Researcher: The target is a bacterial SRPBCC family protein: MNYSCDCTINRPRDTVIALFDSTENLPKWQDGLVSFDHVSGSPGQEGAVSRLRYQMGKREIEMVETITERALPDRFAATYEADGVWNIVENRFEALGDRTRWQIDTEFRCKGMMRIMAFLMPGAFRKQTEKMMQSFKSFAESQ
The starting nanobody, numbered sequentially along its chain, is: DVQLQASGGGSVQAGGSLRLSCVASQNIGWYYVGGWYRQVPGSQRERVALIEGEFTNYAGSVEGRFTISRDNAKNSIYLQMNNLKPEDSAVYYCRAITGGPYWGQGTQVTVSS

Predicted structure:
């Protein structure tokens, strides 16, 4: 399952990147984040592996992030693996004068029960991506 | 350090097939994120395929024609390229991402009309 989402952030790109590229900021805009733990590689660099834990209602979800591309300020990409769900997220940032266009291209692969749930609720992944992007936009514009 | 040796490039007519191989100097393990990238002169290097565990991902231009695979016992990843087109002509690079990244040397693929 592949889709793209974008939004315009009313902050200059250098400011957006500084806010985006900060693990200290993750809890400030990623709803439900409980912990971010570096596992291997150089923190924040290509090849770095981290564990992220989220509280989603009654459930706790653990993801493994691997950074696949770091070409800031233009691009940042990572893979995320959780039980039954894998995705790649490709972030692109375009400077529009004193504003920034943020585009996400992503693909999800699902197994087991998550495959059935993805078939029954095909818009759920897109809505979650859009929600996360709006949260970061609101955070970045308030700084 | 992980060193990567890519091989299997060459010349082929459109519609043909090639299989690229990439051997790592160390046991990468099945959890490593590996990939194939390609570069046409004058362009940026672009992602062709990724493999992470049992999951694979492909660029839209190659999906259905190319298959990435892994053999952990041989410390290798592969790219099976079928139904090759002239626009697939490029230098192909393998990459070990996890803990790295490490790049292989390129192998030239040339597809003639």
């Amino acid at each position: 399952m592949n889709y793209s989402c974008d939004c315009t952030i009313n902050r200059p790109r250098d400011t957006v990147i500084a806010l985006f590229d900060s693990t200290e900021n993750l809890p400030k805009w990623q709803d439900g984040l409980v912990s971010f733990d570096h596992v291997s590689g150089s923190p924040g660099q290509e090849g770095a592996v981290s564990r992220l834990r989220y509280q989603m209602g009654k459930r706790e979800i653990e993801m493994v992030e691997t950074i696949t591309e770091r070409a800031l300020p233009d691009r940042f990409a990572a893979t995320y693996e959780a039980d039954g769900v894998w995705n790649i997220v490709e972030n692109r940032f375009e400077a529009l004068g004193d504003r920034t266009r943020w585009q996400i291209d992503t693909e999800f692969r699902c197994k087991g029960m998550m495959r059935i749930m993805a078939f029954l609720m095909p818009g759920a992944f897109r809505k979650q991506t859009e929600k996360m992007m709006q949260s970061f936009k609101s955070f970045a514009e308030s700084q | 350090d992980v060193q990567l040796q890519a091989s299997g490039g060459g010349s082929v007519q459109a519609g043909g097939s090639l299989r690229l191989s990439c051997v790592a100097s160390q046991n990468i393990g099945w959890y490593y994120v590996g990939g194939w990238y390609r570069q046409v002169p004058g362009s940026q290097r672009e992602r062709v395929a990724l493999i992470e565990g049992e999951f694979t991902n492909y660029a839209g231009s190659v999906e259905g024609r190319f298959t990435i695979s892994r053999d952990n016992a041989k410390n290798s990843i592969y790219l099976q390229m079928n139904n090759l087109k002239p626009e697939d002509s490029a230098v192909y690079y393998c990459r070990a991402i996890t803990g790295g990244p490490y790049w292989g040397q390129g192998t030239q693929v040339t597809v003639s009309s």

Modeller: All structures and outcomes here are computed predictions, and real binding may differ.

Researcher: The first round is Leu50→Arg/Glu54→Pro/Phe55→Pro/Thr98→Ile. In the binder's CDR2, Leu50 grazes target Thr79 and Ile88, Glu54 forms a salt bridge with target Lys111, and Phe55 rests against target Glu81, Trp86, Arg109 and Lys111. CDR3's Thr98 touches target Val49. Is the variant predicted to bind worse than the start?

Modeller: Yes, far worse, with no reliable pose. Consecutive prolines may distort CDR2 while removing its charge pair and aromatic ring, though no single mutation can be blamed.

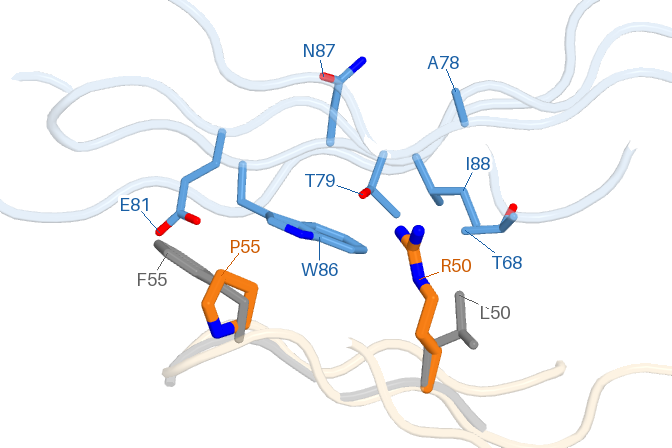
Phe55→Pro and Leu50→Arg overlaid on the earlier pose near target Thr79, Trp86 and Ile88, with old side chains gray, new ones orange and target residues blue. These views use one predicted model apiece and draw its polar contacts as dashes; the description keeps to bonds found in a majority of the models.

Researcher: Does Phe55→Lys/Thr56→His reduce predicted affinity? This replaces the same ring and its neighbour, which brushes target Arg109.

Modeller: Yes, it seems to fall sharply, and the model cannot place the binder with confidence. Lysine would bring positive charge toward target Arg109 and Lys111, a plausible cost.

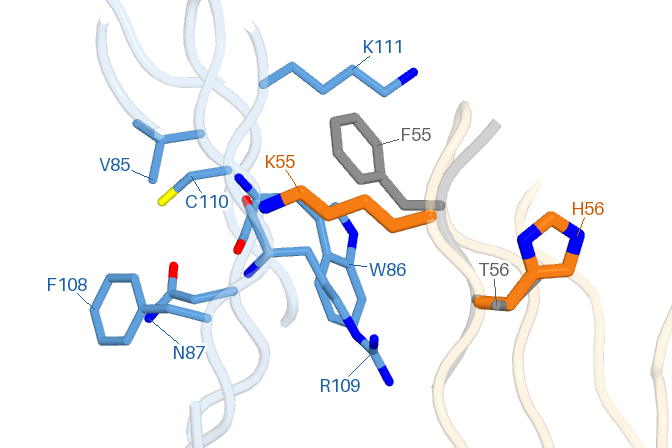
Phe55→Lys and Thr56→His overlaid on the earlier pose near target Trp86, Arg109 and Lys111.

Researcher: Binder Glu52 hydrogen-bonds to target Thr79 and Trp86, leans on that tryptophan and sits near the like-charged Glu81. After Glu52→Gln/Thr56→Ile, is binding expected to be more or less avid?

Modeller: Apparently neither, so the start stays. Gln52 keeps both hydrogen bonds, suggesting they need no charge. Ile56's backbone bonds to target Arg109, while binder Phe55 loses touch with target Glu81.

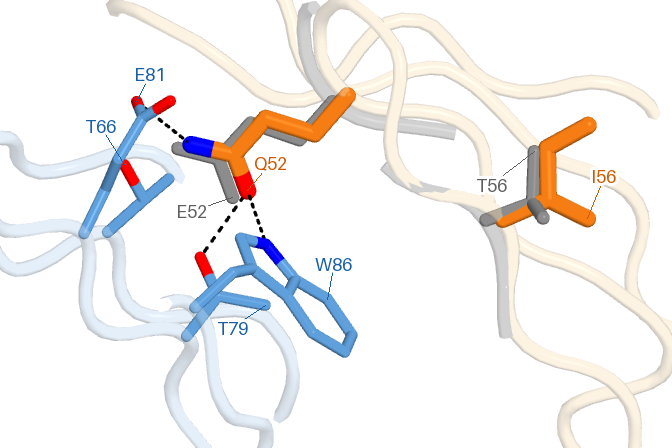
Glu52→Gln and Thr56→Ile, with target Thr79, Glu81 and Trp86.

Researcher: Next is Leu50→Glu/Glu54→Tyr/Asn57→Leu/Gly99→His. Binder Asn57 lies against target Trp86 and hydrogen-bonds to Glu107, while CDR3's Gly99 bonds backbone to backbone with target Gly47. Is this worse in the model?

Modeller: Yes, much worse, and no dependable pose emerges. Giving up the side chains that pair with target Lys111 and Glu107 could hurt, as could crowding the glycine contact.

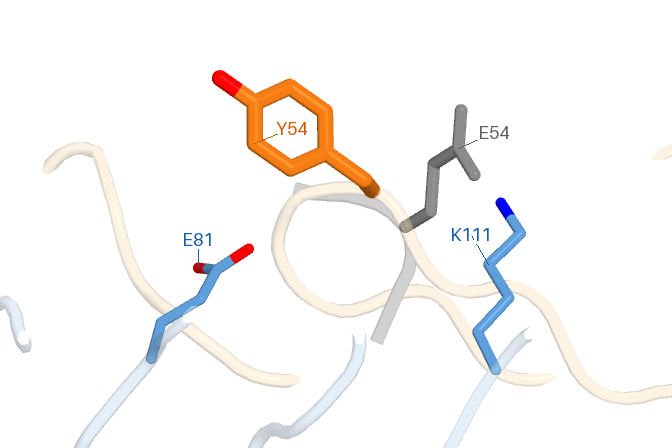
Glu54→Tyr, with target Glu81 and Lys111.

Researcher: Does Leu50→Lys/Thr56→Glu/Asn57→Gly/Ile97→Val lower computed affinity? Besides those three CDR2 positions, it alters CDR3's Ile97, which rests on target Thr68.

Modeller: Yes, steeply, and the pose is uncertain. Glycine and valine both take away contact surface, and lysine puts a charge near greasy target Ile88. Any of these might contribute.

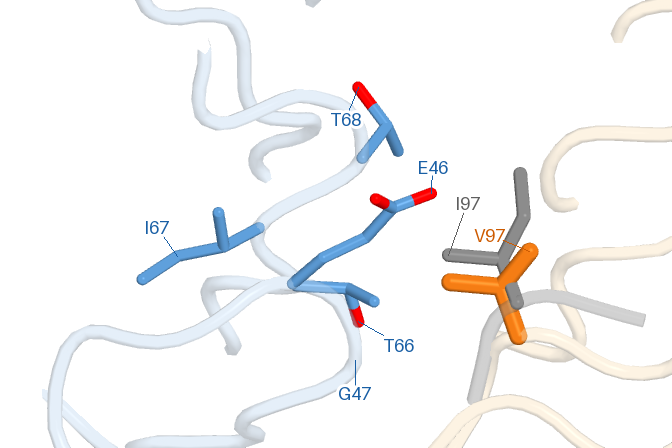
Ile97→Val, with target Gly47, Thr66 and Thr68.

Researcher: Binder Tyr58 only skims target Glu107, and Pro101 lies against target Glu46. After Tyr58→Arg/Pro101→Lys, is modelled binding more or less avid?

Modeller: Less avid, it seems. Lys101 touches target Glu46 without forming a salt bridge. Arg58 lands near target Arg109, which loses its salt bridge to the binder's framework Glu63. That repulsion and lost pairing may outweigh some added packing elsewhere.

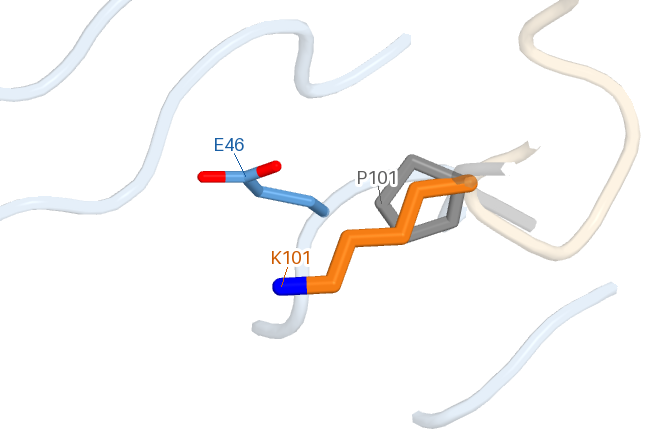
Pro101→Lys, with target Glu46.

Researcher: Phe55→Tyr/Gly99→Ser adds a hydroxyl to the ring beside target Trp86 and a side chain opposite target Gly47. Is it predicted to be worse?

Modeller: Yes, far worse, without a trustworthy pose. The close backbone approach may need glycine, but this pair cannot separate that from an effect of tyrosine.

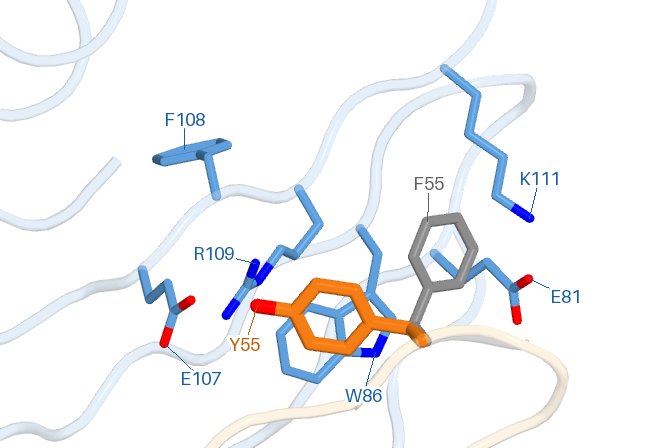
Phe55→Tyr overlaid on the earlier pose near target Glu81, Trp86, Arg109 and Lys111.

Researcher: Does Val33→Asp/Ile97→Val cut expected affinity? CDR1's Val33 sits against target Thr66, near where Ile97 meets Thr68.

Modeller: Yes, it seems to drop heavily, and the binder has no settled placement. These threonines probably favor nonpolar cover, which a charge and a shorter side chain would erode.

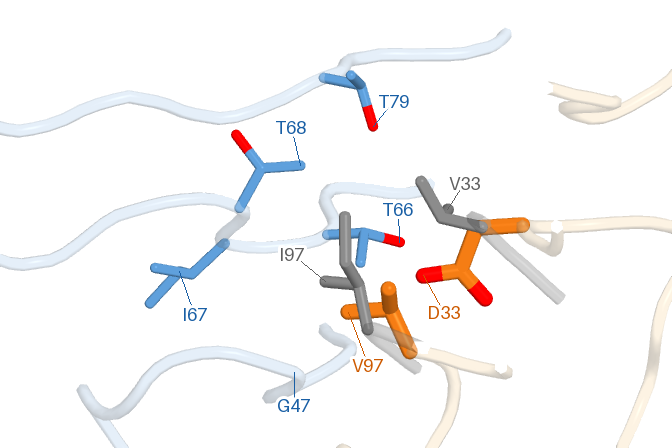
Ile97→Val and Val33→Asp, with target Thr66, Thr68 and Thr79.

Researcher: Neither CDR1's Gly34 nor CDR2's Gly53 makes steady contact with the target. After Gly34→Leu/Gly53→Ser, is predicted binding more or less avid?

Modeller: Much more avid, it seems, and this becomes the best design so far. Ser53 hydrogen-bonds to target Glu81, and binder Glu54 now packs against target Lys111. Leu34 makes no lasting target contact but might brace the binder. Replacing glycines can also stiffen loops, so the credit cannot go to the new bond alone.

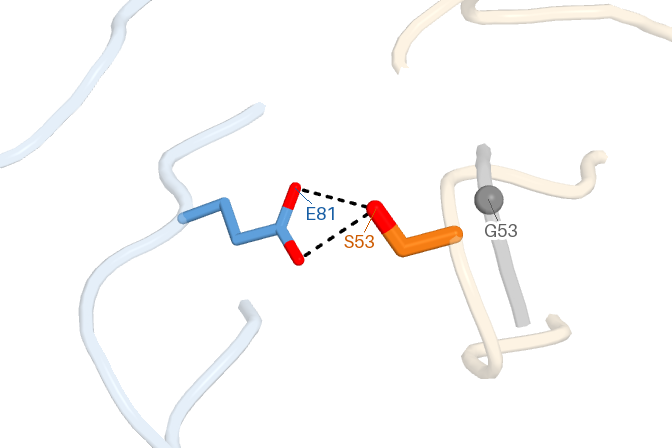
Gly53→Ser, with target Glu81.

Researcher: On that background comes Glu54→Val/Asn57→Leu. Glu54 lies along target Lys111 near Glu81, and Asn57 still meets target Trp86 and Glu107. Is it modelled as worse than the best design so far?

Modeller: Yes, it is worse. Val54 still touches target Lys111, and Leu57 contacts target Trp86, Ile88 and Glu107, but the hydrogen bond is gone and binder Arg47 leaves Ile88. Nonpolar contact probably substitutes poorly beside these charged residues.

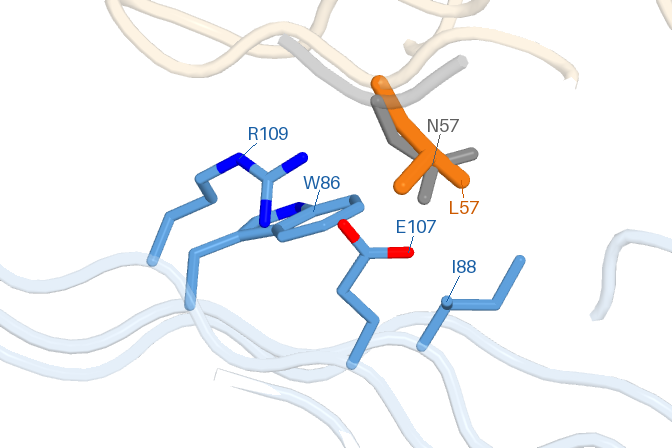
Asn57→Leu, with target Trp86, Ile88 and Glu107.

Researcher: Does Leu50→Ile/Thr98→Trp reduce predicted affinity? Leu50 grazes target Thr79 and Ile88, and Thr98 now only skims target Gly47, Val49 and Thr66.

Modeller: Yes, greatly, and no convincing pose remains. Light contact need not mean spare room: tryptophan may be too bulky, or isoleucine's branching may fit badly.

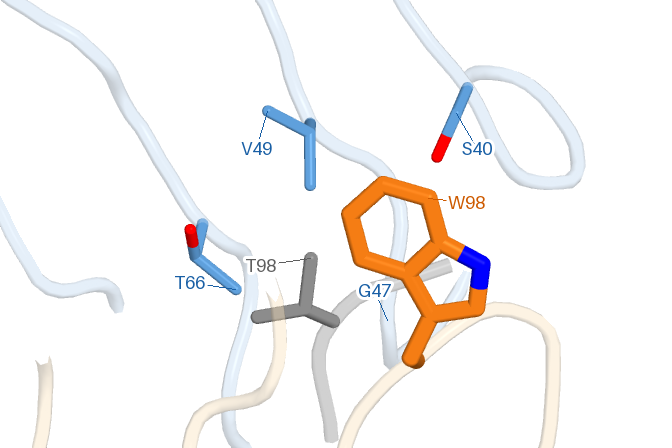
Thr98→Trp, with target Gly47, Val49 and Thr66.

Researcher: Glu52→Asp/Phe55→Tyr alters the acid bonded to target Thr79 and Trp86, and the ring spanning target Glu81, Trp86, Arg109 and Lys111. Is computed binding more or less avid?

Modeller: Far less avid, it seems. Asp52 keeps its bond to target Trp86 but misses Thr79 and remains near Glu81. Tyr55 packs only against Trp86 and Arg109, and binder Ser53 loses its bond to Glu81. The shorter acid may upset the loop's fit, though tyrosine could contribute.

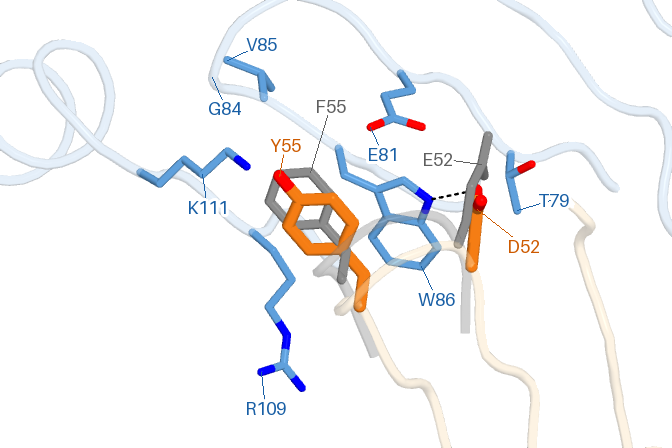
Phe55→Tyr and Glu52→Asp, with target Thr79, Glu81, Trp86 and Arg109.

Researcher: Is Val33→Ala/Thr56→Asn predicted to be worse? Val33 covers target Thr66, and Thr56's backbone now bonds to target Arg109.

Modeller: Yes, by a wide margin. Asn56 keeps the backbone bond, but Ala33 no longer reaches the target, and binder Glu52 stops packing against target Trp86. As with aspartate at 33, losing valine's cover is a plausible cause, though not an isolated one.

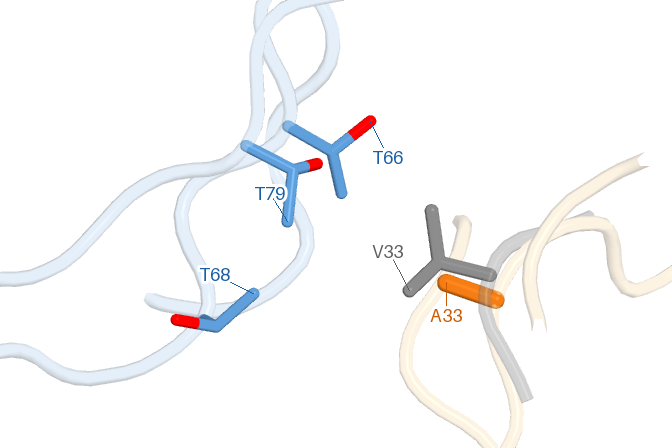
Val33→Ala, with target Thr66, Thr68 and Thr79.

Researcher: Does Glu52→Gln/Phe55→Trp lower modelled affinity? Both old residues touch target Trp86 and lie beside Glu81.

Modeller: No, affinity seems to increase, making this the best design so far. Gln52 keeps the bonds to target Thr79 and Trp86 without repelling Glu81. Trp55 retains phenylalanine's partners, extends to target Gly84, Val85 and Cys110, and hydrogen-bonds to Glu81. The larger ring may help, although it comes here together with the loss of charge.

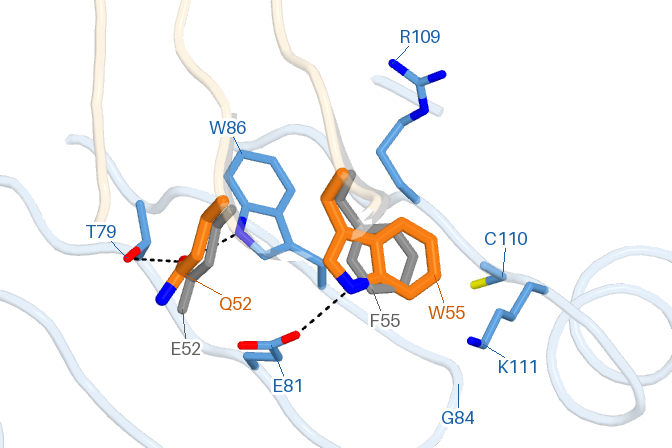
Phe55→Trp and Glu52→Gln, with target Glu81, Gly84, Trp86, Arg109 and Lys111.

Researcher: Next is Trp30→Thr/Tyr31→Met/Ile97→Leu/Pro101→Ser. In CDR1, Trp30 has no steady partner and Tyr31 brushes target Glu81. Ile97 and Pro101 rest on target Thr68 and Glu46 respectively. Is binding expected to be more or less avid?

Modeller: More avid, it seems, so this is now the best design so far. Leu97 spreads across target Gly47, Thr66 and Thr68, and Ser101 stays against Glu46. Thr30 has no steady partner either, and Met31 grazes target Val49. Binder Tyr32 gains packing on Val49 and Leu50 on Trp86, while Gln52 trades its Thr79 bond for one to Glu81. Broader packing may explain the gain, but the mutations cannot be credited separately.

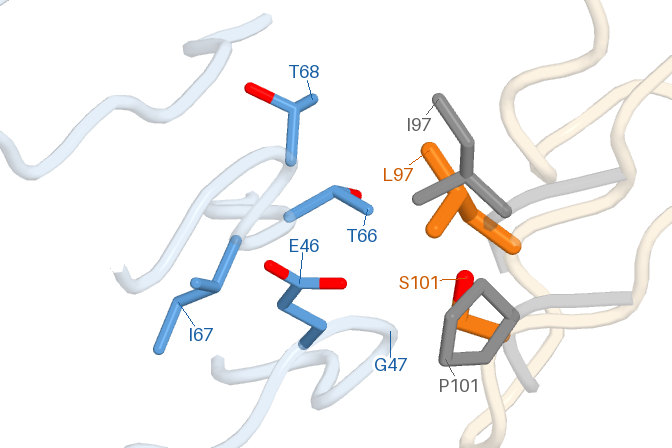
Ile97→Leu and Pro101→Ser, with target Glu46, Gly47, Thr66 and Thr68.

Researcher: Trp55→Tyr/Gly100→Ala changes that broad ring and a CDR3 glycine that skims target Glu46 and Gly47. Is it predicted to be worse?

Modeller: No, it is about equivalent, and is not carried forward. Tyr55 packs against target Glu81, Trp86, Arg109 and Lys111 and bonds to Val85's backbone, while Ala100 still only skims the surface. Binder Gln52 regains target Thr79, and Leu97 loses Thr66. Tyrosine can evidently serve here, so its earlier setbacks may reflect the accompanying mutations or background.

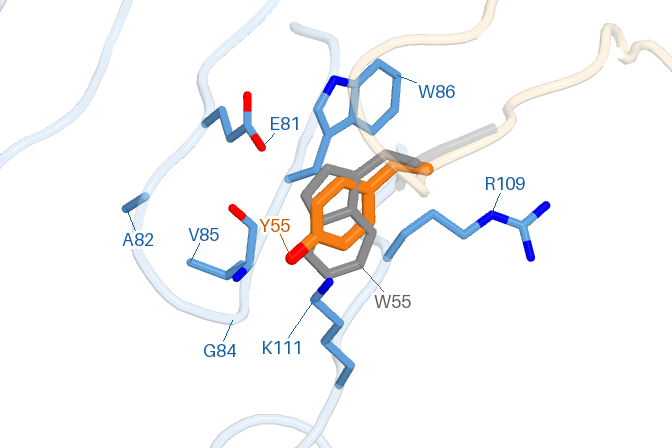
Trp55→Tyr, with target Glu81, Val85, Trp86, Arg109 and Lys111.

Researcher: Which design is best overall?

Modeller: The one carrying Trp30→Thr/Tyr31→Met/Gly34→Leu/Glu52→Gln/Gly53→Ser/Phe55→Trp/Ile97→Leu/Pro101→Ser, predicted to bind far better than the start, with a confidently modelled interface: DVQLQASGGGSVQAGGSLRLSCVASQNIGTMYVLGWYRQVPGSQRERVALIQSEWTNYAGSVEGRFTISRDNAKNSIYLQMNNLKPEDSAVYYCRALTGGSYWGQGTQVTVSS

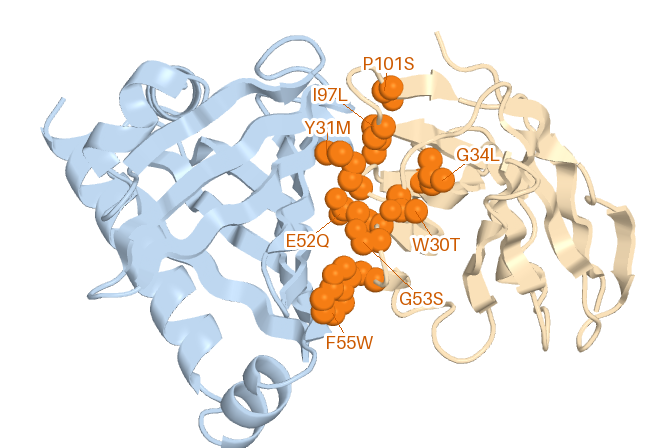
The final complex, with the target pale blue, the binder pale orange and side chains that differ from the start as orange spheres.

Researcher: What does this target want from a binder?

Modeller: The predictions favor an aromatic at binder position 55, tryptophan or in the right setting tyrosine, over the patch around target Trp86. Nearby they favor neutral hydrogen-bond donors, Gln52 and Ser53 for target Glu81 and Asn57 for Glu107. Binder Tyr32, Val33 and Leu97 supply nonpolar cover for target Val49, Thr66 and Thr68, with Gly99 close against target Gly47. Leu34 is worth keeping despite its lack of steady contact. The favored design also pairs binder Arg47, Glu54, Glu63 and Arg95 with target Glu90, Lys111, Arg109 and Glu46 respectively.

The predictions argue against positive charge near target Arg109, prolines at binder 54 and 55, charge at 50, shortening 33, 52 or 97, nonpolar replacements at 54 and 57, and added bulk at 98 or 99. Each warning is an inference from mutations made in combination.